A surface of exposed leucines and valines offers a binder little to hydrogen-bond to, so the partner has to match its greasy contours while also accommodating the arginines around the rim. That was the problem posed by this site on a polyketide cyclase from Microbacteriaceae, approached here with an 88-residue minibinder. All structures and changes in binding were computed, and none was checked by experiment.

Target sequence: MSTTSSSTASAHGVARSGLEATWDVSTPLTPVGFYPRSGLLPAVVEVRDQTGAWDAPGQTRQLMLSDGGSVVEHTVLVDRPGRFVYELSDFQKLFGVLVSSARAEWEYSEVPGGTRIDWTYTFFARPRAGLVLRGIVSLLWGPYMRRVLPGIIAEVERQDPAHRR

Starting binder: DDDDDDDDEELTEEQLDALKIEVFLAQIETLRIEEEHPGDPRAERLAEEVDRLAERFFRLYFARDPADHPEMRRLVRQIRRAIRRYRR

The two are predicted to dock like this:
Amino acid sequence: MSTTSSSTASAHGVARSGLEATWDVSTPLTPVGFYPRSGLLPAVVEVRDQTGAWDAPGQTRQLMLSDGGSVVEHTVLVDRPGRFVYELSDFQKLFGVLVSSARAEWEYSEVPGGTRIDWTYTFFARPRAGLVLRGIVSLLWGPYMRRVLPGIIAEVERQDPAHRR
Amino acid sequence: DDDDDDDDEELTEEQLDALKIEVFLAQIETLRIEEEHPGDPRAERLAEEVDRLAERFFRLYFARDPADHPEMRRLVRQIRRAIRRYRR
Repeated sequence: MSTTSSSTASAHGVARSGLEATWDVSTPLTPVGFYPRSGLLPAVVEVRDQTGAWDAPGQTRQLMLSDGGSVVEHTVLVDRPGRFVYELSDFQKLFGVLVSSARAEWEYSEVPGGTRIDWTYTFFARPRAGLVLRGIVSLLWGPYMRRVLPGIIAEVERQDPAHRR
Repeated sequence: DDDDDDDDEELTEEQLDALKIEVFLAQIETLRIEEEHPGDPRAERLAEEVDRLAERFFRLYFARDPADHPEMRRLVRQIRRAIRRYRR
């Protein structure tokens, strides 16, 4: 059977930092401490086996999650300072029943007052999981992204030398 | 036992959130059952029934009309009964 369905959620925000500074802090930022547990959604608690500095395509790492599961990430496109694409596979536990793979993208653009980040996640469902996955993505994952992104933006701004004056 | 006397009560936001999670977990359970019993028509029928009921539940959930709360309660009870019957 080759039936595939997908579900997409997004978030956006503006960092009060320049384009390159925003890219350079946010793309290699550890997810640990920025992706807390939220209801059914597990926290990221550890990064293992990262190849490289998360600054070139083809790098991989394993994210360990608070539910005892994990997921593998790999970089696909690293087009500094505008587009950063990564894919996720080998989901375990709850998401392992639902998701075959996912693809995420960060897009950066200059705007008055700083840098706009557009963050999109597309999850590809395992067979017969499309309805459940659509509900989880729209009701849980989307709102979660919109809570996570401000924390990442705050860290971008905190690390920006221009803000330390 | 049945909660027929409660069918007409409006759901609080907290209760709606709890029912939403319960329906998600039920759908996940039926997927796990199918994975554990591949090709089993009984497991497939359970998953299809639960998915149909969940689809109806979520249409009402997104409509955000309190007049639908009794039907949403009934749908969750139907989901619970389907899983209990399968497990007997």

The binder's first helix laid I21, F24, L25, I28 and L31 across the hydrophobic patch, with E34 and E35 paired to target R128 and R126. Its second helix brought F58, Y61 and F62 against target L139.

Trial 1, I21V+I28L+E34R, gave a far looser predicted grip than the start. On the first helix, I21 had touched target L40 and L140, I28 had nestled against L94, V97 and L98, and E34 had paired with R128. The variant could not be placed reliably, and lost bulk, altered branching or charge repulsion could each have been responsible.

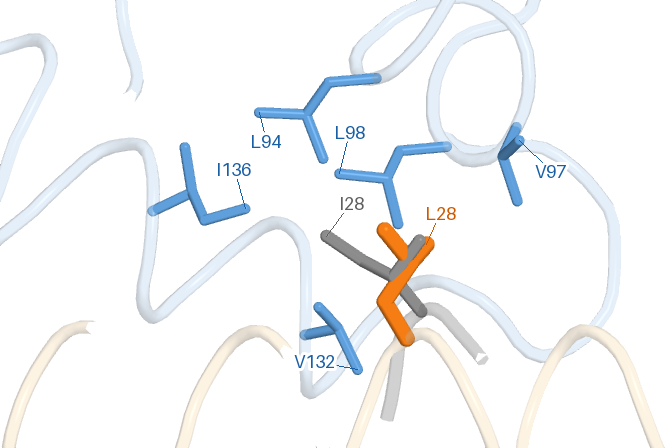
Binder I28L beside target L94, V97 and L98, with the old side chain gray, the new one orange and target residues blue. Only one of the repeated predictions is pictured each time, with dashes for its possible hydrogen bonds; only those that persist from model to model count as bonds in the text.

Under F24T+D51W, trial 2, interaction was predicted to be strongly disfavoured, with no dependable binding mode. F24 had covered target G135, I136, L139 and L140, which a small, polar threonine could hardly span. Second-helix D51 had only grazed R128, L131 and V132, but a bulky tryptophan there may have contributed.

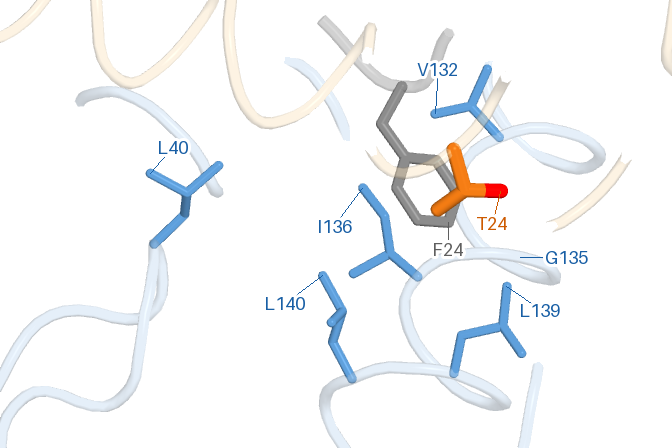
Binder F24T with target G135, I136, L139 and L140.

Carrying Q27L+E34D+F58W in trial 3, the modelled complex appeared much less stable. Q27 had rested on target V132, E34 on R128 and F58 on L139. The new geometry was too uncertain to show whether the lost amide, shorter acid or larger ring mattered.

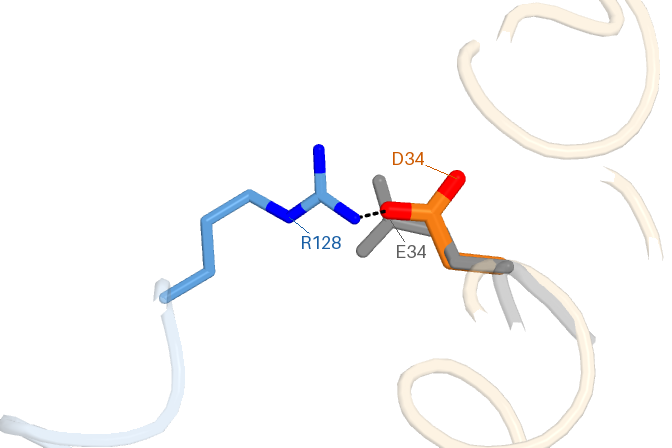
Binder E34D with target R128.

Trial 4, E55R, loosened the predicted grip. Second-helix E55 had merely brushed target L131, and the variant had no trustworthy placement. That contact explained little, though adding positive charge near an arginine-rimmed site may have been costly.

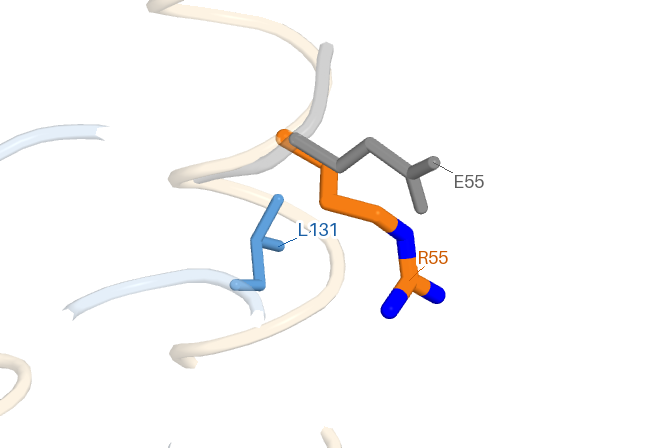
Binder E55R with target L131.

With L31Q in trial 5, the computed interaction was heavily disfavoured. L31 had lain against target V97, R128 and A129, and glutamine left the binding mode unresolved. As a lone mutation, it suggested that this spot needed hydrocarbon rather than a similarly sized amide.

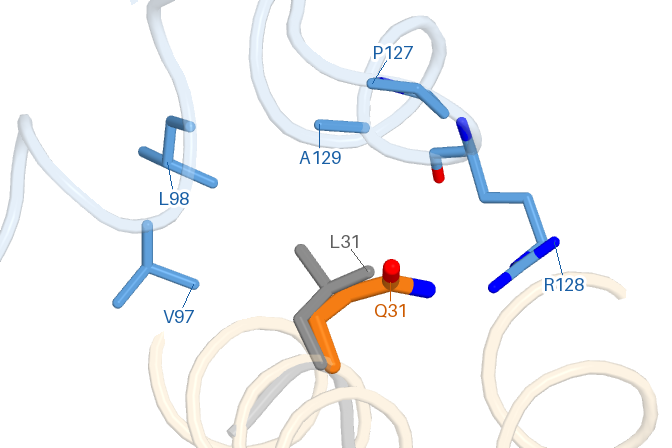
Binder L31Q, overlaid on the earlier design's pose, with target V97, R128 and A129.

Trial 6, K20R+Y61L, produced a complex that appeared less stable in the model. First-helix R20 still leaned on target L139, as the lysine had, but L61 scarcely reached it. Losing the tyrosine's coverage was a plausible cause, although the two mutations were not separated.

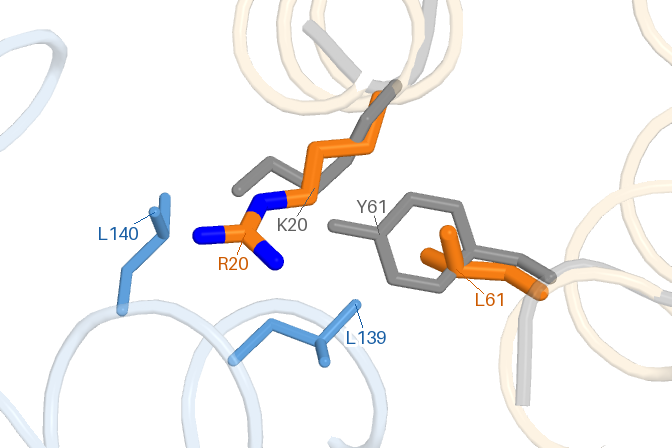
Binder K20R+Y61L with target L139 and L140.

The D17R+E34A+F62R variant of trial 7 had a far tighter predicted grip and became the incumbent. R62 kept the phenylalanine's contact with target L139 and added a hydrogen bond to S138, as a long chain with a polar tip can. A34 gave up the salt bridge to R128, but the binder's second-helix E44 formed one instead. First-helix position 17 made no lasting contact before or after. No single mutation could be given the credit.

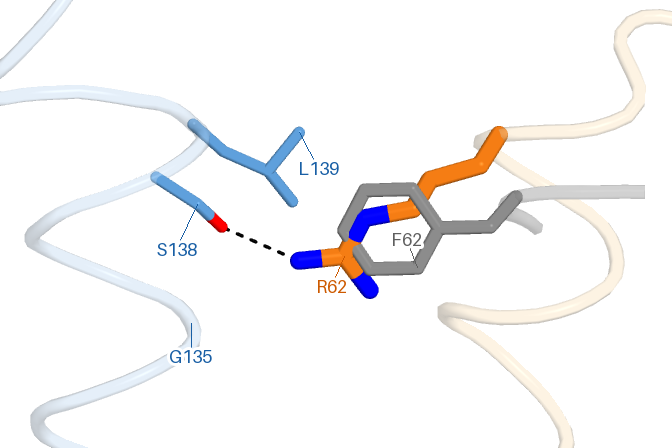
Binder F62R with target G135, S138 and L139.

Under K20F+D51M, trial 8, predicted interaction was sharply disfavoured relative to the new incumbent. There, K20 lay along target L139 and L140, and D51 touched L131. Both replacements were greasier, yet no convincing arrangement emerged, so hydrophobicity alone was apparently not enough.

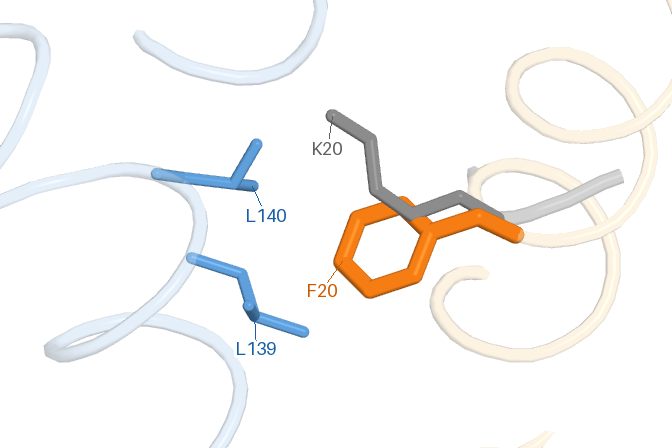
Binder K20F with target L139 and L140.

With L25F+I28R in trial 9, the computed complex looked far less stable and its geometry was unclear. L25 had met target L40, while I28 had met L94 and L98. Burying a charge among those leucines was the likelier problem, though the larger ring at 25 may also have crowded the fit.

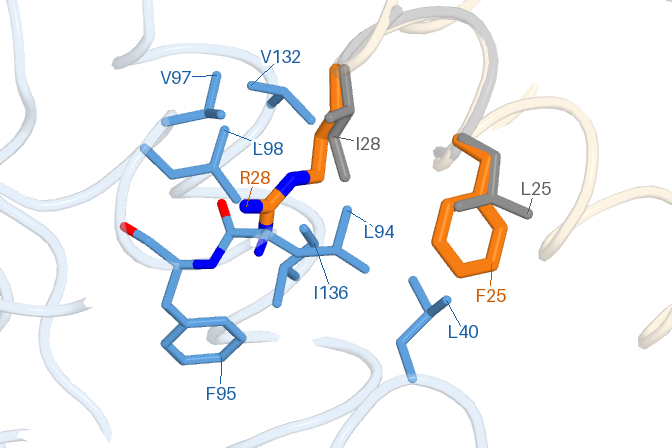
Binder L25F+I28R, overlaid on the earlier design's pose, with target L40, L94 and L98.

Trial 10, L31V+R32F+E44D, greatly weakened the predicted hold. L31 and its neighbour R32 had shared target V97, and E44 had paired with R128. Valine and aspartate might both have fallen short of their partners, but the model offered no reliable structure to check.

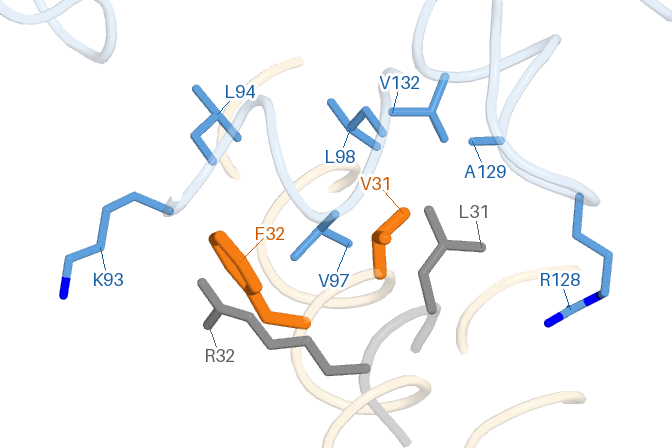
Binder L31V+R32F with target V97, R128 and A129.

Under F24Y+L25Y+E44W, trial 11, interaction was expected to be much less favourable. F24 and L25 had both contacted target L40, so the tyrosines presumably brought hydroxyls into the greasy patch, while tryptophan removed the acid facing R128. Where this variant would sit remained uncertain.

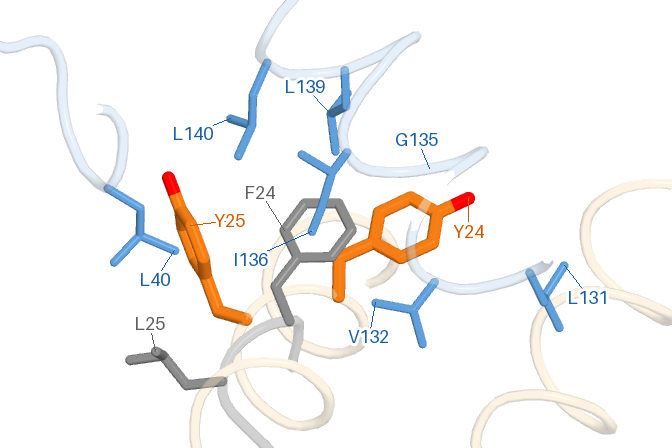
Binder F24Y+L25Y with target L40, I136, L139 and L140.

Carrying Q27M in trial 12, the modelled complex appeared about as stable as the incumbent. Methionine kept the contact with target V132 and reached L131 too, but the extra contact brought no clear benefit, and Q27 stayed.

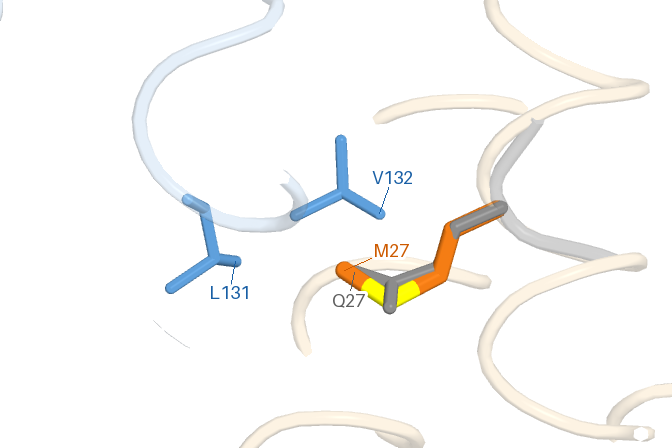
Binder Q27M with target L131 and V132.

Trial 13, D5E+F58V, tightened the predicted grip, and both mutations were carried forward. Position 5, in the acidic N-terminal loop, had no persistent target contact with either residue, and V58 touched target L139 as F58 had. The contacts did not explain the gain, but a ring at 58 was evidently dispensable.

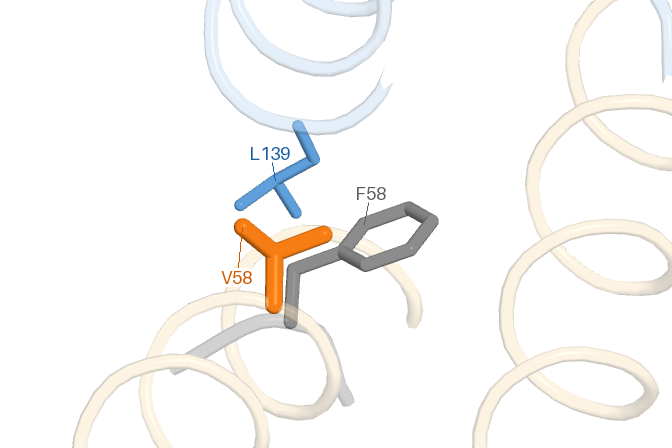
Binder F58V with target L139.

Under F24L+R62E, trial 14, the computed interaction was strongly disfavoured. L24 retained target G135 and I136 but lost L139 and L140. E62 gave up the hydrogen bond to S138 and only skimmed R134. Elsewhere, binder K20 and I21 came off L140, and L31 came off V97, suggesting a wider loosening.

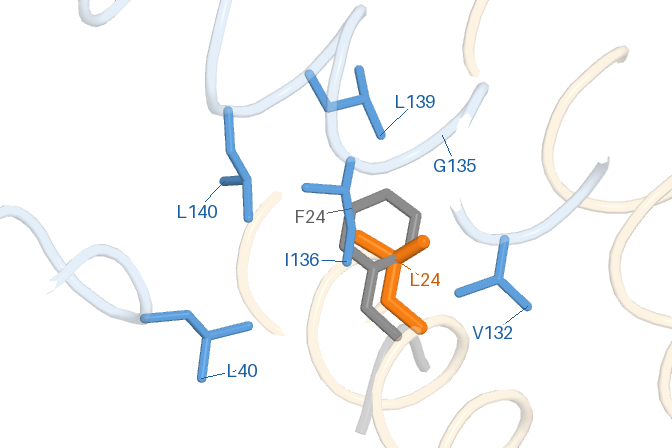
Binder F24L with target G135, I136, L139 and L140.

With F24L+D51M+E55R in trial 15, the complex appeared far less stable in the prediction. L24 picked up target V132 but again missed L139 and L140. M51 left L131, and R55 hardly reached it. Binder I21 lost L40 and L140, while R62 came close to the like-charged target R134. The repeated pattern suggested that leucine was too small to replace the ring, though F24L was never tried alone.

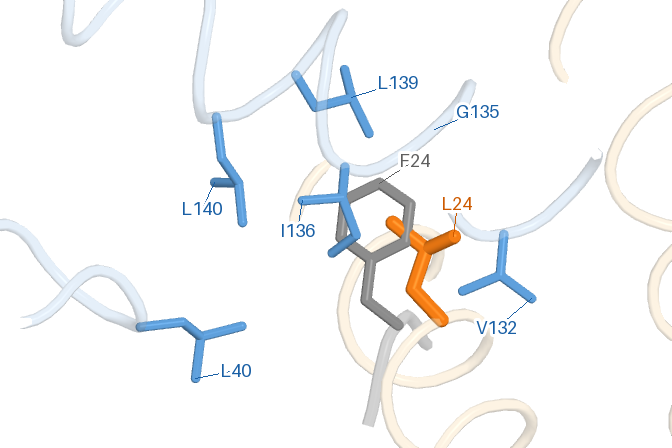
Binder F24L with target V132, G135, I136, L139 and L140.

Trial 16, K20M, gave a firmer predicted grip and became the incumbent. Methionine lay on target L139 and L140 just as lysine had. Binder F24 gained V132, although I21 lost L140 and R17 approached the like-charged target R147. A flexible, uncharged chain probably suited those leucines, which would also fit the poorer results of the variants containing charged arginine or rigid phenylalanine here.

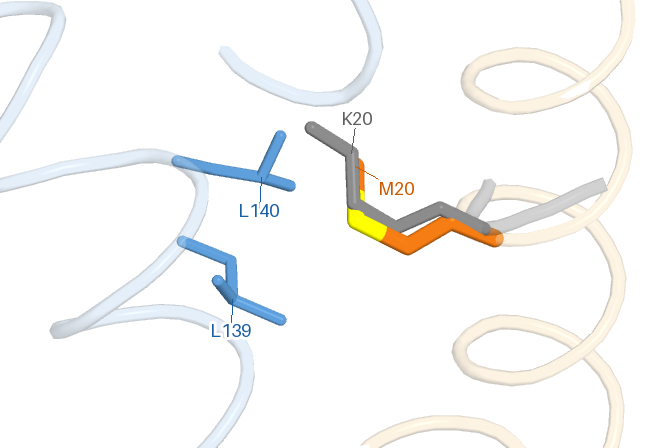
Binder K20M with target L139 and L140.

Under R32W+V58M+Y61L, trial 17, predicted interaction was markedly disfavoured. W32 still touched target V97, but M58 and L61 both largely withdrew from L139. Binder F24 also lost V132, and L25 lost L94. As in trial 6, leucine did not reproduce the tyrosine's reach, though the blame could have been shared.

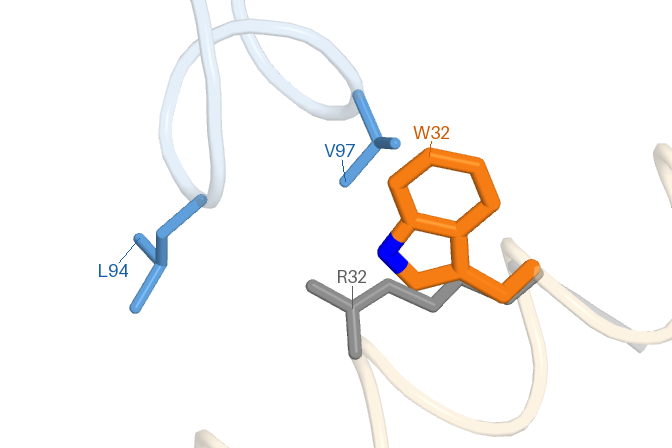
Binder R32W with target L94 and V97.

The best design overall was that of trial 16, carrying D5E+D17R+K20M+E34A+F58V+F62R. It was predicted to bind far better than the start, with a confidently modelled interface in which binder R17 also hydrogen-bonded to target S38.

Final binder: DDDDEDDDEELTEEQLRALMIEVFLAQIETLRIAEEHPGDPRAERLAEEVDRLAERFVRLYRARDPADHPEMRRLVRQIRRAIRRYRR

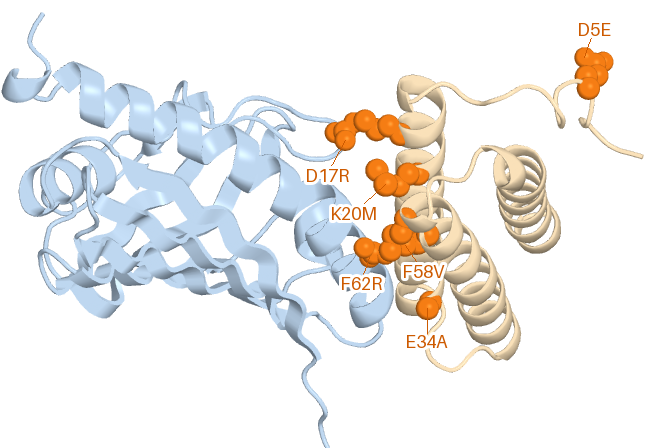
The whole final complex, with the target pale blue, the binder pale orange and side chains that differ from the start as orange spheres.

The predictions favoured a closely fitted hydrophobic stripe on the binder's first helix: flexible methionine at 20, phenylalanine at 24 spanning target G135, I136, L139 and L140, and aliphatic I21, L25, I28 and L31 covering L40, L94, V97 and L98. Position 27 accepted glutamine or methionine. On the second helix, the best design surrounded target L139 with a small V58, an aromatic Y61 and a long R62 whose tip reached S138. At the rim, glutamates at 35 and 44 met target R126 and R128.

The predictions argued against polar or charged groups at 24, 28 and 31, shrinking F24 or Y61, arginine at 55, and adding aromatic bulk indiscriminately. Of those warnings, only L31Q and E55R rested on single mutations, and the others were inferred from combinations.